Q: The target is a DUF7347 domain-containing protein from Nitrososphaerota: MIESMGDTQLRAKRTRIKILRAIVKKNGSACFSEIRTITGLSTGSIYYHLERMKNYVLKNSKYYVITKEGMDLLVEIDKRKDFALSTKLI

The starting binder is a nanobody, numbered sequentially along its chain: ELQLVESGGGLVQAGGSLTVSCAASGRISSDYVMGWSRQAPGKERELVAVILPLDYTKYADTVKGRFTISRDNAKNTLYLQMNSLKPEDTAMYYCAARDFDDLDKNYWGQGTQVTVSG

The two are predicted to dock like this:
């Protein structure tokens, strides 16, 4: 039970990261069509996730604007610990 | 592939300032997540500062208010300005870059030593 719910949550989290990155690539503010073009996600998927991301993305007119919390999430998902936990190269 | 070369490390007295630099062999742009990590003897490497597209920055609590990360895309160079240095800041400082669109592509420099005496 917990393992299968965890896998679904991971897929949803990865999809939401794609949306956030698309907004960042548009200088922090993107309309729906830009998000769809950059992510390649279906219309239904984008709307589904945006409705569940109101802490990370605010809608201002036709634009979706990434919040500070959204930027913080991107830093966490970049696994910035990888920069610190890597063995020395060479 | 992208190569990163750190420079500017050295010996500095406690309370002093130092800027370390990271020169990239190719173009860096706002499409990279870049950062500085450090490793002190006997300790694990720790993230010090990151800079994302749109110049969004984050710092480790231990350096916040004292260190400033920045980049100059025209010079393909990343900087870490370190002020109010403490002996605890002594470490090998590593530059890193990660492709914002392909999180499996990470690039690391070989490091520059910063030693804070006193």
């Amino acid at each position: 039970m917990i393992e299968s719910m965890g896998d679904t949550q991971l897929r949803a989290k990865r999809t939401r990261i794609k949306i956030l990155r698309a907004i960042v690539k548009k200088n922090g503010s993107a309309c729906f069509s830009e998000i769809r073009t950059i992510t390649g996600l279906s219309t239904g998927s984008i709307y589904y996730h945006l409705e569940r991301m109101k802490n990370y993305v605010l809608k201002n007119s036709k634009y979706y604007v990434i919040t500070k919390e959204g930027m913080d999430l991107l830093v966490e998902i970049d696994k910035r610990k990888d920069f610190a936990l890597s063995t020395k190269l060479i | 592939e992208l190569q990163l070369v750190e420079s500017g490390g050295g010996l500095v007295q406690a309370g002093g300032s130092l800027t370390v630099s990271c020169a990239a062999s190719g173009r860096i742009s706002s499409d990279y997540v870049m950062g500085w990590s450090r490793q002190a003897p006997g300790k694990e490497r720790e993230l010090v500062a990151v800079i994302l597209p749109l110049d969004y920055t984050k710092y480790a609590d231990t350096v916040k208010g004292r260190f400033t990360i920045s980049r100059d895309n025209a010079k393909n160079t990343l900087y870490l300005q370190m002020n109010s240095l403490k002996p605890e800041d002594t470490a090998m400082y590593y530059c890193a870059a990660r492709d914002f669109d392909d999180l499996d592509k990470n690039y690391w420099g070989q490091g520059t030593q910063v030693t804070v005496s006193g």

A: Every structure and outcome here comes from computational prediction, not from an assay.

Q: The first round is L54R, in the binder's CDR2, where Leu54 rests against target Val24 and Asn27. Is it deleterious to binding?

A: Yes, it is predicted to be severely deleterious. The variant has no reliable pose, so its contacts are unknown, but a long, charged arginine probably fits poorly where leucine covers a small nonpolar surface.

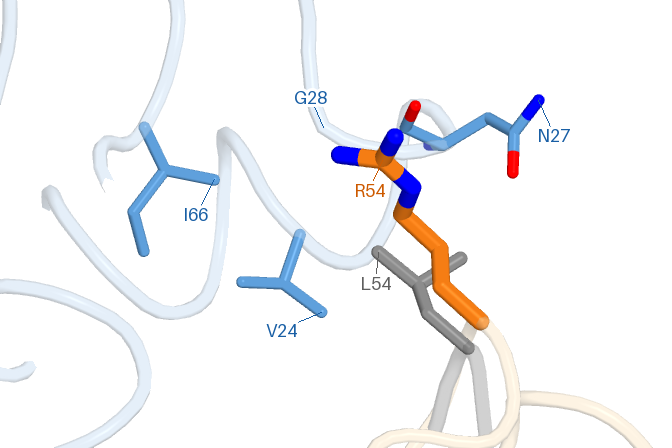
L54R, with the old side chain in gray, the new one in orange, and target Val24, Asn27, Gly28 and Ile66 in blue. Only one of the repeated predictions is pictured each time, with dashes for its possible hydrogen bonds; the description keeps to bonds found in a majority of the models.

Q: Nearby, binder Leu52 lies against target Met71, Leu74 and Val75. Where does L52N land relative to the parent sequence?

A: Far below it in the predictions, with no convincing placement on the target. Asparagine is close to leucine in size, so the likely problem is a polar amide facing a hydrophobic stretch of helix.

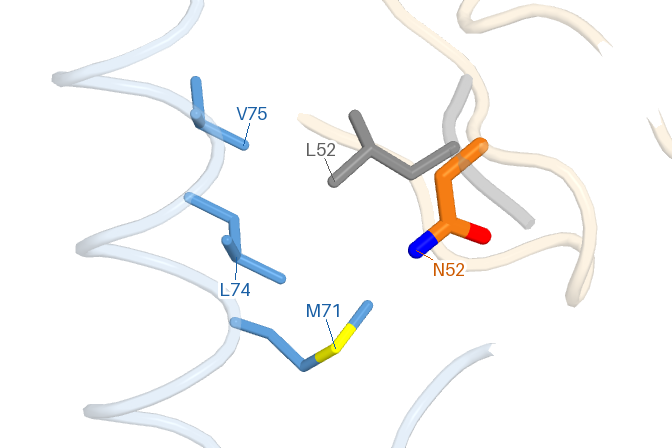
L52N, laid onto the parent's pose, beside target Met71, Leu74 and Val75.

Q: In CDR3, Phe100 contacts target Arg21, Val24 and Lys25, and its backbone hydrogen-bonds to Arg21. Does the F100S variant bind more tightly than the parent sequence?

A: No, it is predicted to bind much less tightly, and its pose is uncertain. Serine could still make the backbone bond, which suggests that the ring's broad packing surface is what matters.

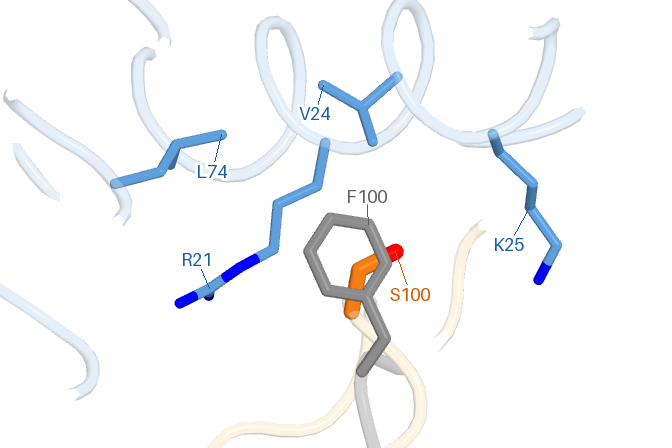
F100S with target Arg21, Val24, Lys25 and Leu74.

Q: Binder Val50 only grazes target Val75 and Phe83, while Leu54 meets target Val24 and Asn27. Would you expect V50A with L54H to help engagement?

A: No, the pair should hinder it. No dependable pose emerges. Both edits reduce the hydrophobic character of CDR2, a plausible cause, but their effects cannot be separated.

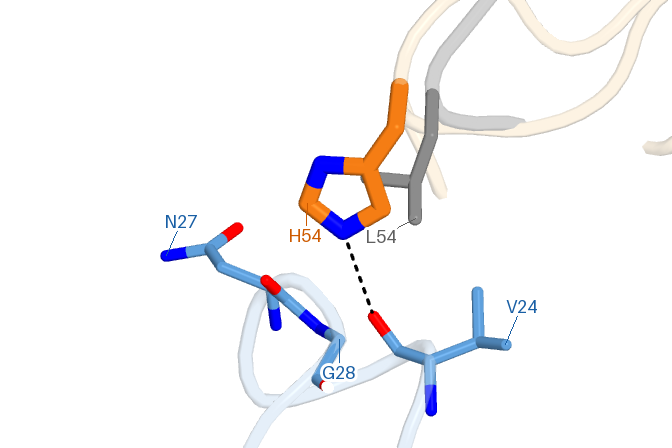
L54H with target Val24, Asn27 and Gly28.

Q: Binder Pro53 touches target Val24, and binder Asp101 lies against target Lys25 in a salt bridge. How do P53L and D101T together affect the thermodynamic favourability of binding?

A: It is predicted to go down, and the geometry is unresolved. Losing proline may loosen CDR2, and threonine cannot form the salt bridge; either could be responsible.

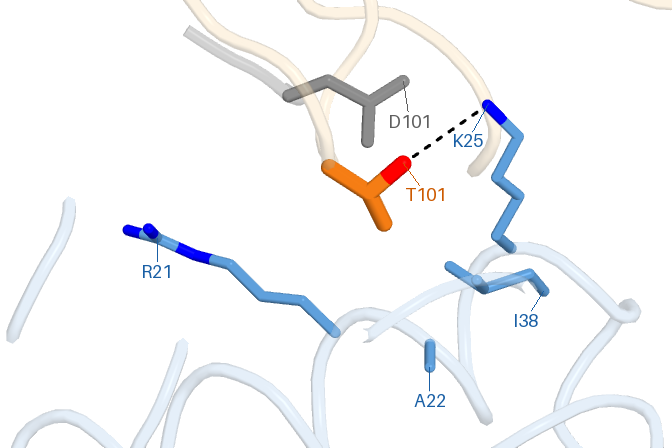
D101T with target Arg21, Ala22, Lys25 and Ile38.

Q: L54T with D101Y replaces the leucine on target Val24 and Asn27 and the aspartate paired with target Lys25. Is that deleterious?

A: Yes, strongly so in the prediction, which offers no trustworthy pose. Less nonpolar surface at one position and a missing charge at the other may both contribute.

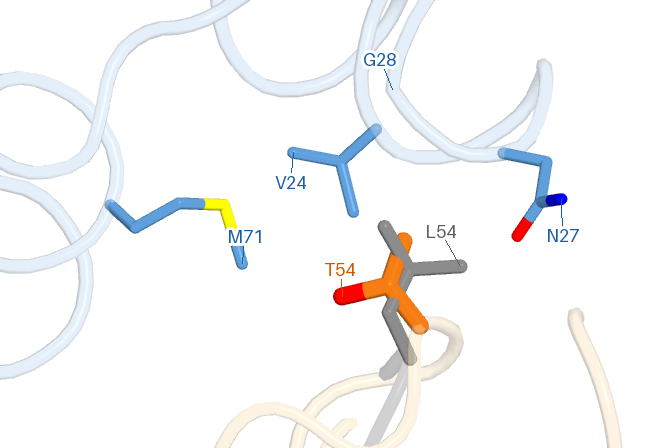
L54T with target Val24, Asn27, Gly28 and Met71.

Q: L54Y alone puts a ring in place of that leucine beside target Val24 and Asn27. Where does this variant land?

A: Below the parent sequence in predicted binding, without a settled pose. Every replacement tried here is more polar than leucine and differently shaped, so the site seems to prefer a medium-sized aliphatic side chain.

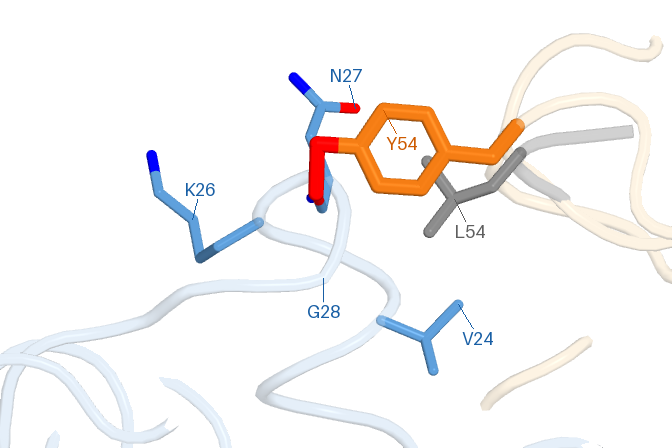
L54Y with target Val24, Lys26, Asn27 and Gly28.

Q: D101S changes only the aspartate that pairs with target Lys25. Does this variant bind more tightly?

A: No, it is expected to bind less tightly. Its contacts cannot be read with confidence, but with the edit isolated, the lost negative charge is the likeliest explanation.

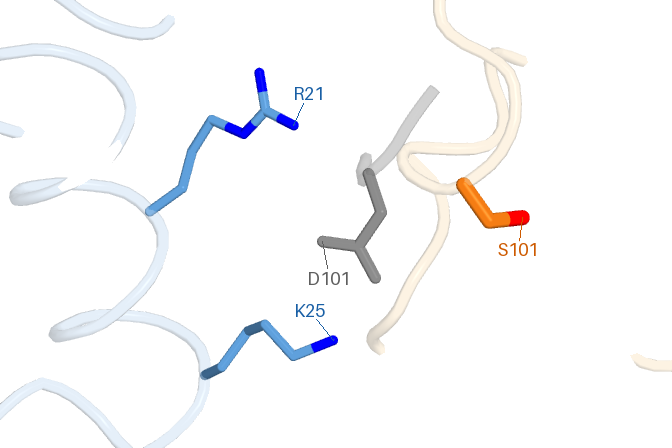
D101S, laid onto the parent's pose, beside target Arg21 and Lys25.

Q: In CDR2, Lys58 forms a salt bridge with target Asp72 and leans on Val75. Would you expect K58Y to help the binder engage?

A: Yes, it should help, and K58Y joins the parent sequence. Tyr58 lies against target Val75 and Lys79, and the pose shifts. Binder Val50, Ala96 and Trp108 reach target Leu85, while binder Val33, Arg45 and Ala96 leave target Asp78, Ala84 and Phe83, respectively. Aromatic packing may be worth more here than the salt bridge, though the rearrangement could also contribute.

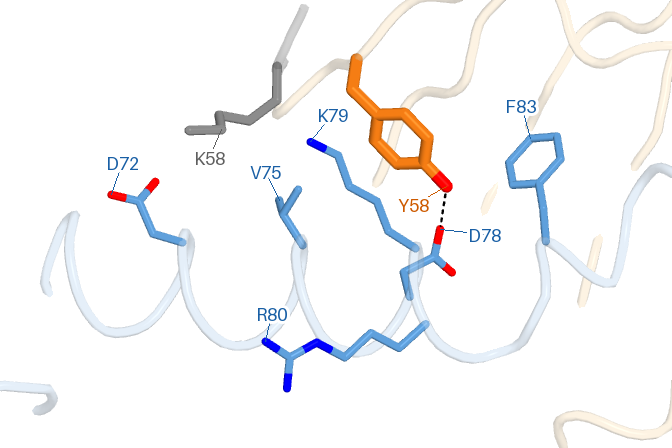
K58Y with target Asp72, Val75, Asp78, Lys79, Arg80 and Phe83.

Q: Binder Leu52 now contacts target Leu74 and Val75. How does L52Y affect the favourability of binding?

A: It goes down in the prediction. Tyr52 meets target Val75 and Asp78 as the binder shifts. Binder Ala96 and Asn106 gain target Phe83, but Leu54 loses target Val24, and Val50 and Trp108 lose target Leu85. In this setting, the larger ring seems to fit only at the expense of other packing.

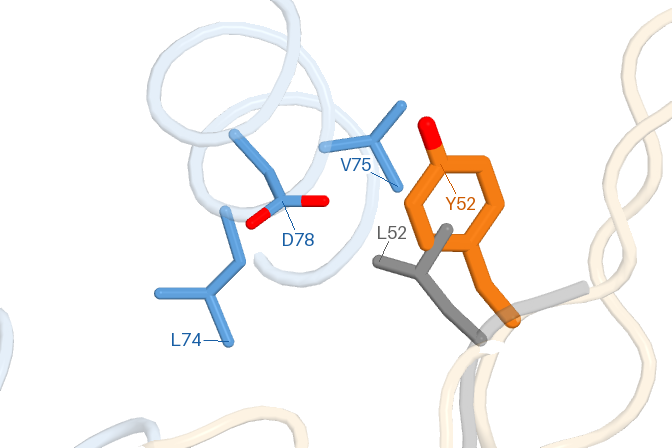
L52Y with target Leu74, Val75 and Asp78.

Q: In the parent sequence, Val50 touches target Leu85 and Asp101 still pairs with target Lys25. Where does a variant with V50L and D101Q land?

A: Its predicted binding falls below the parent's. Leu50 contacts target Asp78, Lys79 and Phe83, while Gln101 trades the salt bridge for a hydrogen bond to the backbone of target Arg21. The pose moves, adding contacts such as a hydrogen bond to target Lys68 but giving up some on Val24 and Leu85. Losing the charge may hurt, as with D101S, but V50L is not tested alone.

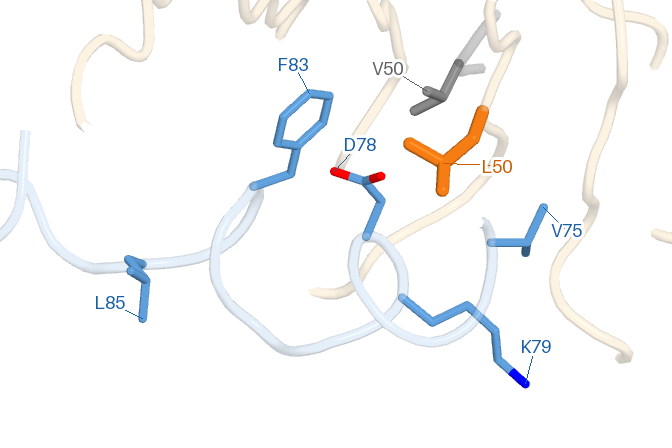
V50L with target Val75, Asp78, Lys79, Phe83 and Leu85.

Q: In CDR3, Leu103 just brushes target Arg21 and Ala84, and Lys105 has no consistent partner. Does the variant with L103P and K105W bind more tightly?

A: Yes, tighter binding is predicted, and both edits are carried forward. Pro103 rests on target Lys81, and Trp105 lightly touches target Asp82. The binder repositions and leaves target Leu85; its Leu47 meets target Asp82, and its Tyr58 hydrogen-bonds to Asp82 and the backbone of Asp78. A reshaped CDR3 may seat the binder better along this helix, but neither edit can take the credit alone.

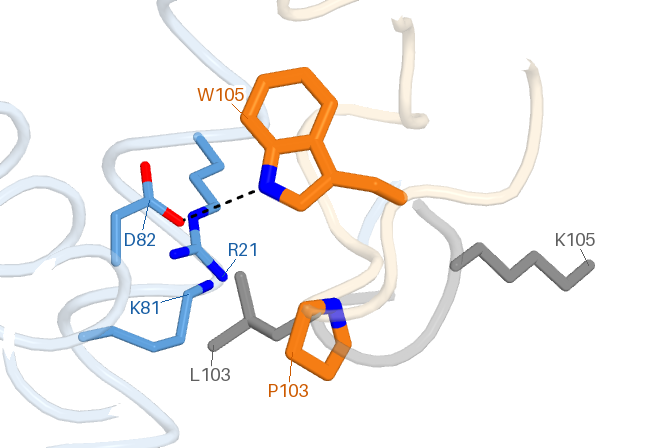
L103P and K105W with target Arg21, Lys81 and Asp82.

Q: Besides those hydrogen bonds, binder Tyr58 now packs against target Asp78, Lys79, Asp82 and Phe83. Would you expect Y58V to help?

A: No, it should hinder engagement. Val58 keeps only target Lys79 and Phe83, and both hydrogen bonds disappear. Binder Leu47 and Val50 pick up target Phe83, apparently too little to replace tyrosine's reach and hydroxyl.

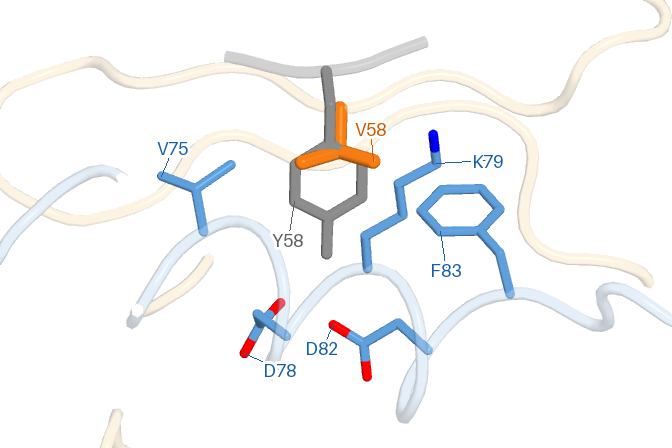
Y58V with target Val75, Asp78, Lys79, Asp82 and Phe83.

Q: In the current parent sequence, Leu52 sits against target Val75 and Asp78. How does L52Y affect the favourability of binding in this background?

A: It is predicted to go up, and the edit is kept. Tyr52 spans target Met71, Leu74, Val75 and Asp78 and hydrogen-bonds to Asp78. Binder Leu47 gains target Phe83, while Leu54 loses target Val24 and Tyr58 loses target Asp78. The same edit is unfavourable without L103P and K105W, so the pose that accompanies them probably lets the ring cover the hydrophobic patch with its hydroxyl satisfied.

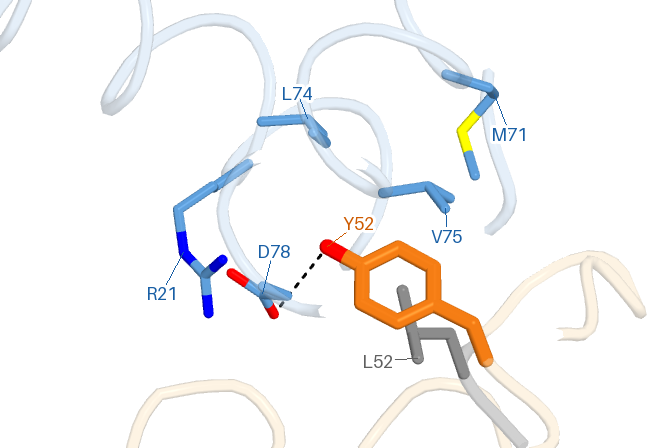
L52Y with target Arg21, Met71, Leu74, Val75 and Asp78.

Q: Binder Tyr58 now contacts target Val75, Lys79, Asp82 and Phe83, with a hydrogen bond to Asp82. Is Y58K, a return to the starting residue, deleterious?

A: Yes, the predicted loss is large. Lys58 touches only target Val75 and Lys79, without recovering its original salt bridge. Binder Val50 gains target Phe83, but Tyr52 slips off target Met71 and Leu74, and its hydrogen bond moves from Asp78 to Asp82. This suggests that Tyr58 also helps hold the other tyrosine in position.

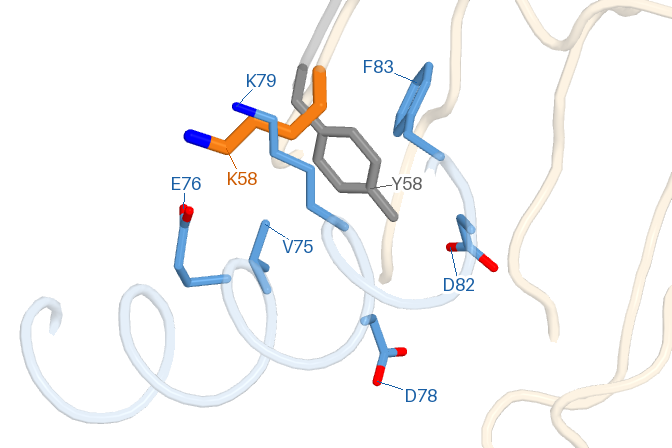
Y58K with target Val75, Glu76, Asp78, Lys79, Asp82 and Phe83.

Q: Y52N replaces the ring that covers target Met71, Leu74 and Val75 and bonds to Asp78. Where does this variant land?

A: Far below the parent sequence in the predictions, with no reliable pose. Asparagine can form hydrogen bonds, but as in the L52N round, it is probably too polar for this patch.

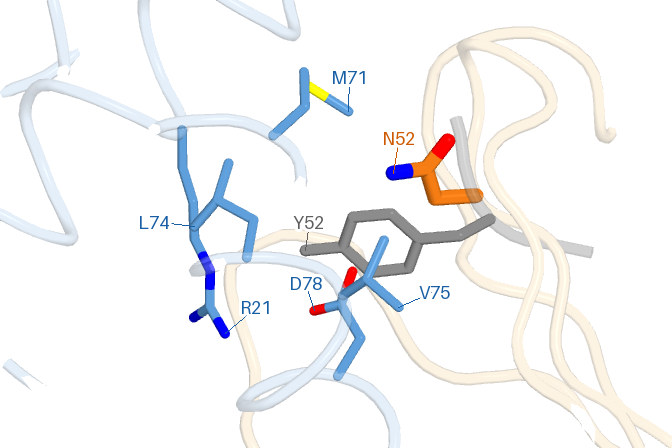
Y52N with target Arg21, Met71, Leu74, Val75 and Asp78.

Q: Binder Leu54 now touches target Asn27 and Met71, while Tyr58 contacts target Val75, Lys79, Asp82 and Phe83. Does the variant with L54G and Y58R bind more tightly?

A: No, much weaker binding is predicted, and the placement is uncertain. Glycine removes a packing side chain, and arginine brings positive charge near target Lys79. Other single edits at each position are unfavourable, so both may contribute.

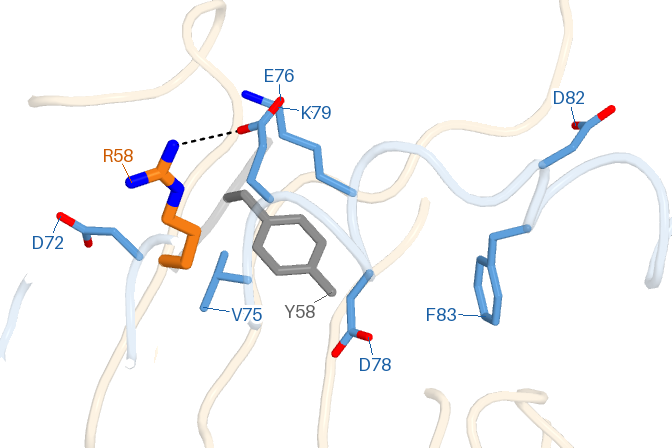
Y58R with target Asp72, Val75, Glu76, Asp78, Lys79, Asp82 and Phe83.

Q: Which design is best overall?

A: The one carrying L52Y, K58Y, L103P and K105W. Its predicted binding is far better than the starting design's, and its interface is modelled with confidence.

Its sequence is: ELQLVESGGGLVQAGGSLTVSCAASGRISSDYVMGWSRQAPGKERELVAVIYPLDYTYYADTVKGRFTISRDNAKNTLYLQMNSLKPEDTAMYYCAARDFDDPDWNYWGQGTQVTVSG

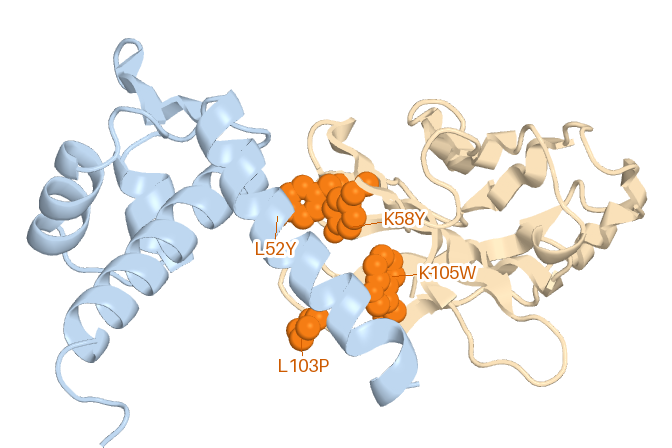
The whole final complex, with the target in pale blue, the binder in pale orange and side chains that differ from the start as orange spheres.

Q: What does this target want from a binder?

A: Along the target helix from Met71 to Phe83, the predictions favour aromatic side chains that both pack and hydrogen-bond. Binder Tyr52 covers target Met71, Leu74 and Val75 and bonds to Asp78, while binder Tyr58 and Trp105 both bond to target Asp82. Binder Tyr56 adds packing on target Met71 and Val75, framework Leu47 and Ala60 meet target Phe83, and binder Arg98 forms salt bridges with both aspartates.

Around target Arg21 to Asn27, they favour nonpolar packing beside a negative charge. Binder Phe100 lies across target Arg21, Val24 and Lys25, and binder Asp101 pairs with both basic residues. Binder Pro53 touches target Val24, and Leu54 spans target Asn27 and Met71.

The predictions disfavour small polar residues at binder positions 52 and 100, charged or more polar ones at 54, lysine or valine at 58, and loss of the acid at 101. They also depend on context: tyrosine at 52 outranks leucine only in the background that carries Pro103 and Trp105.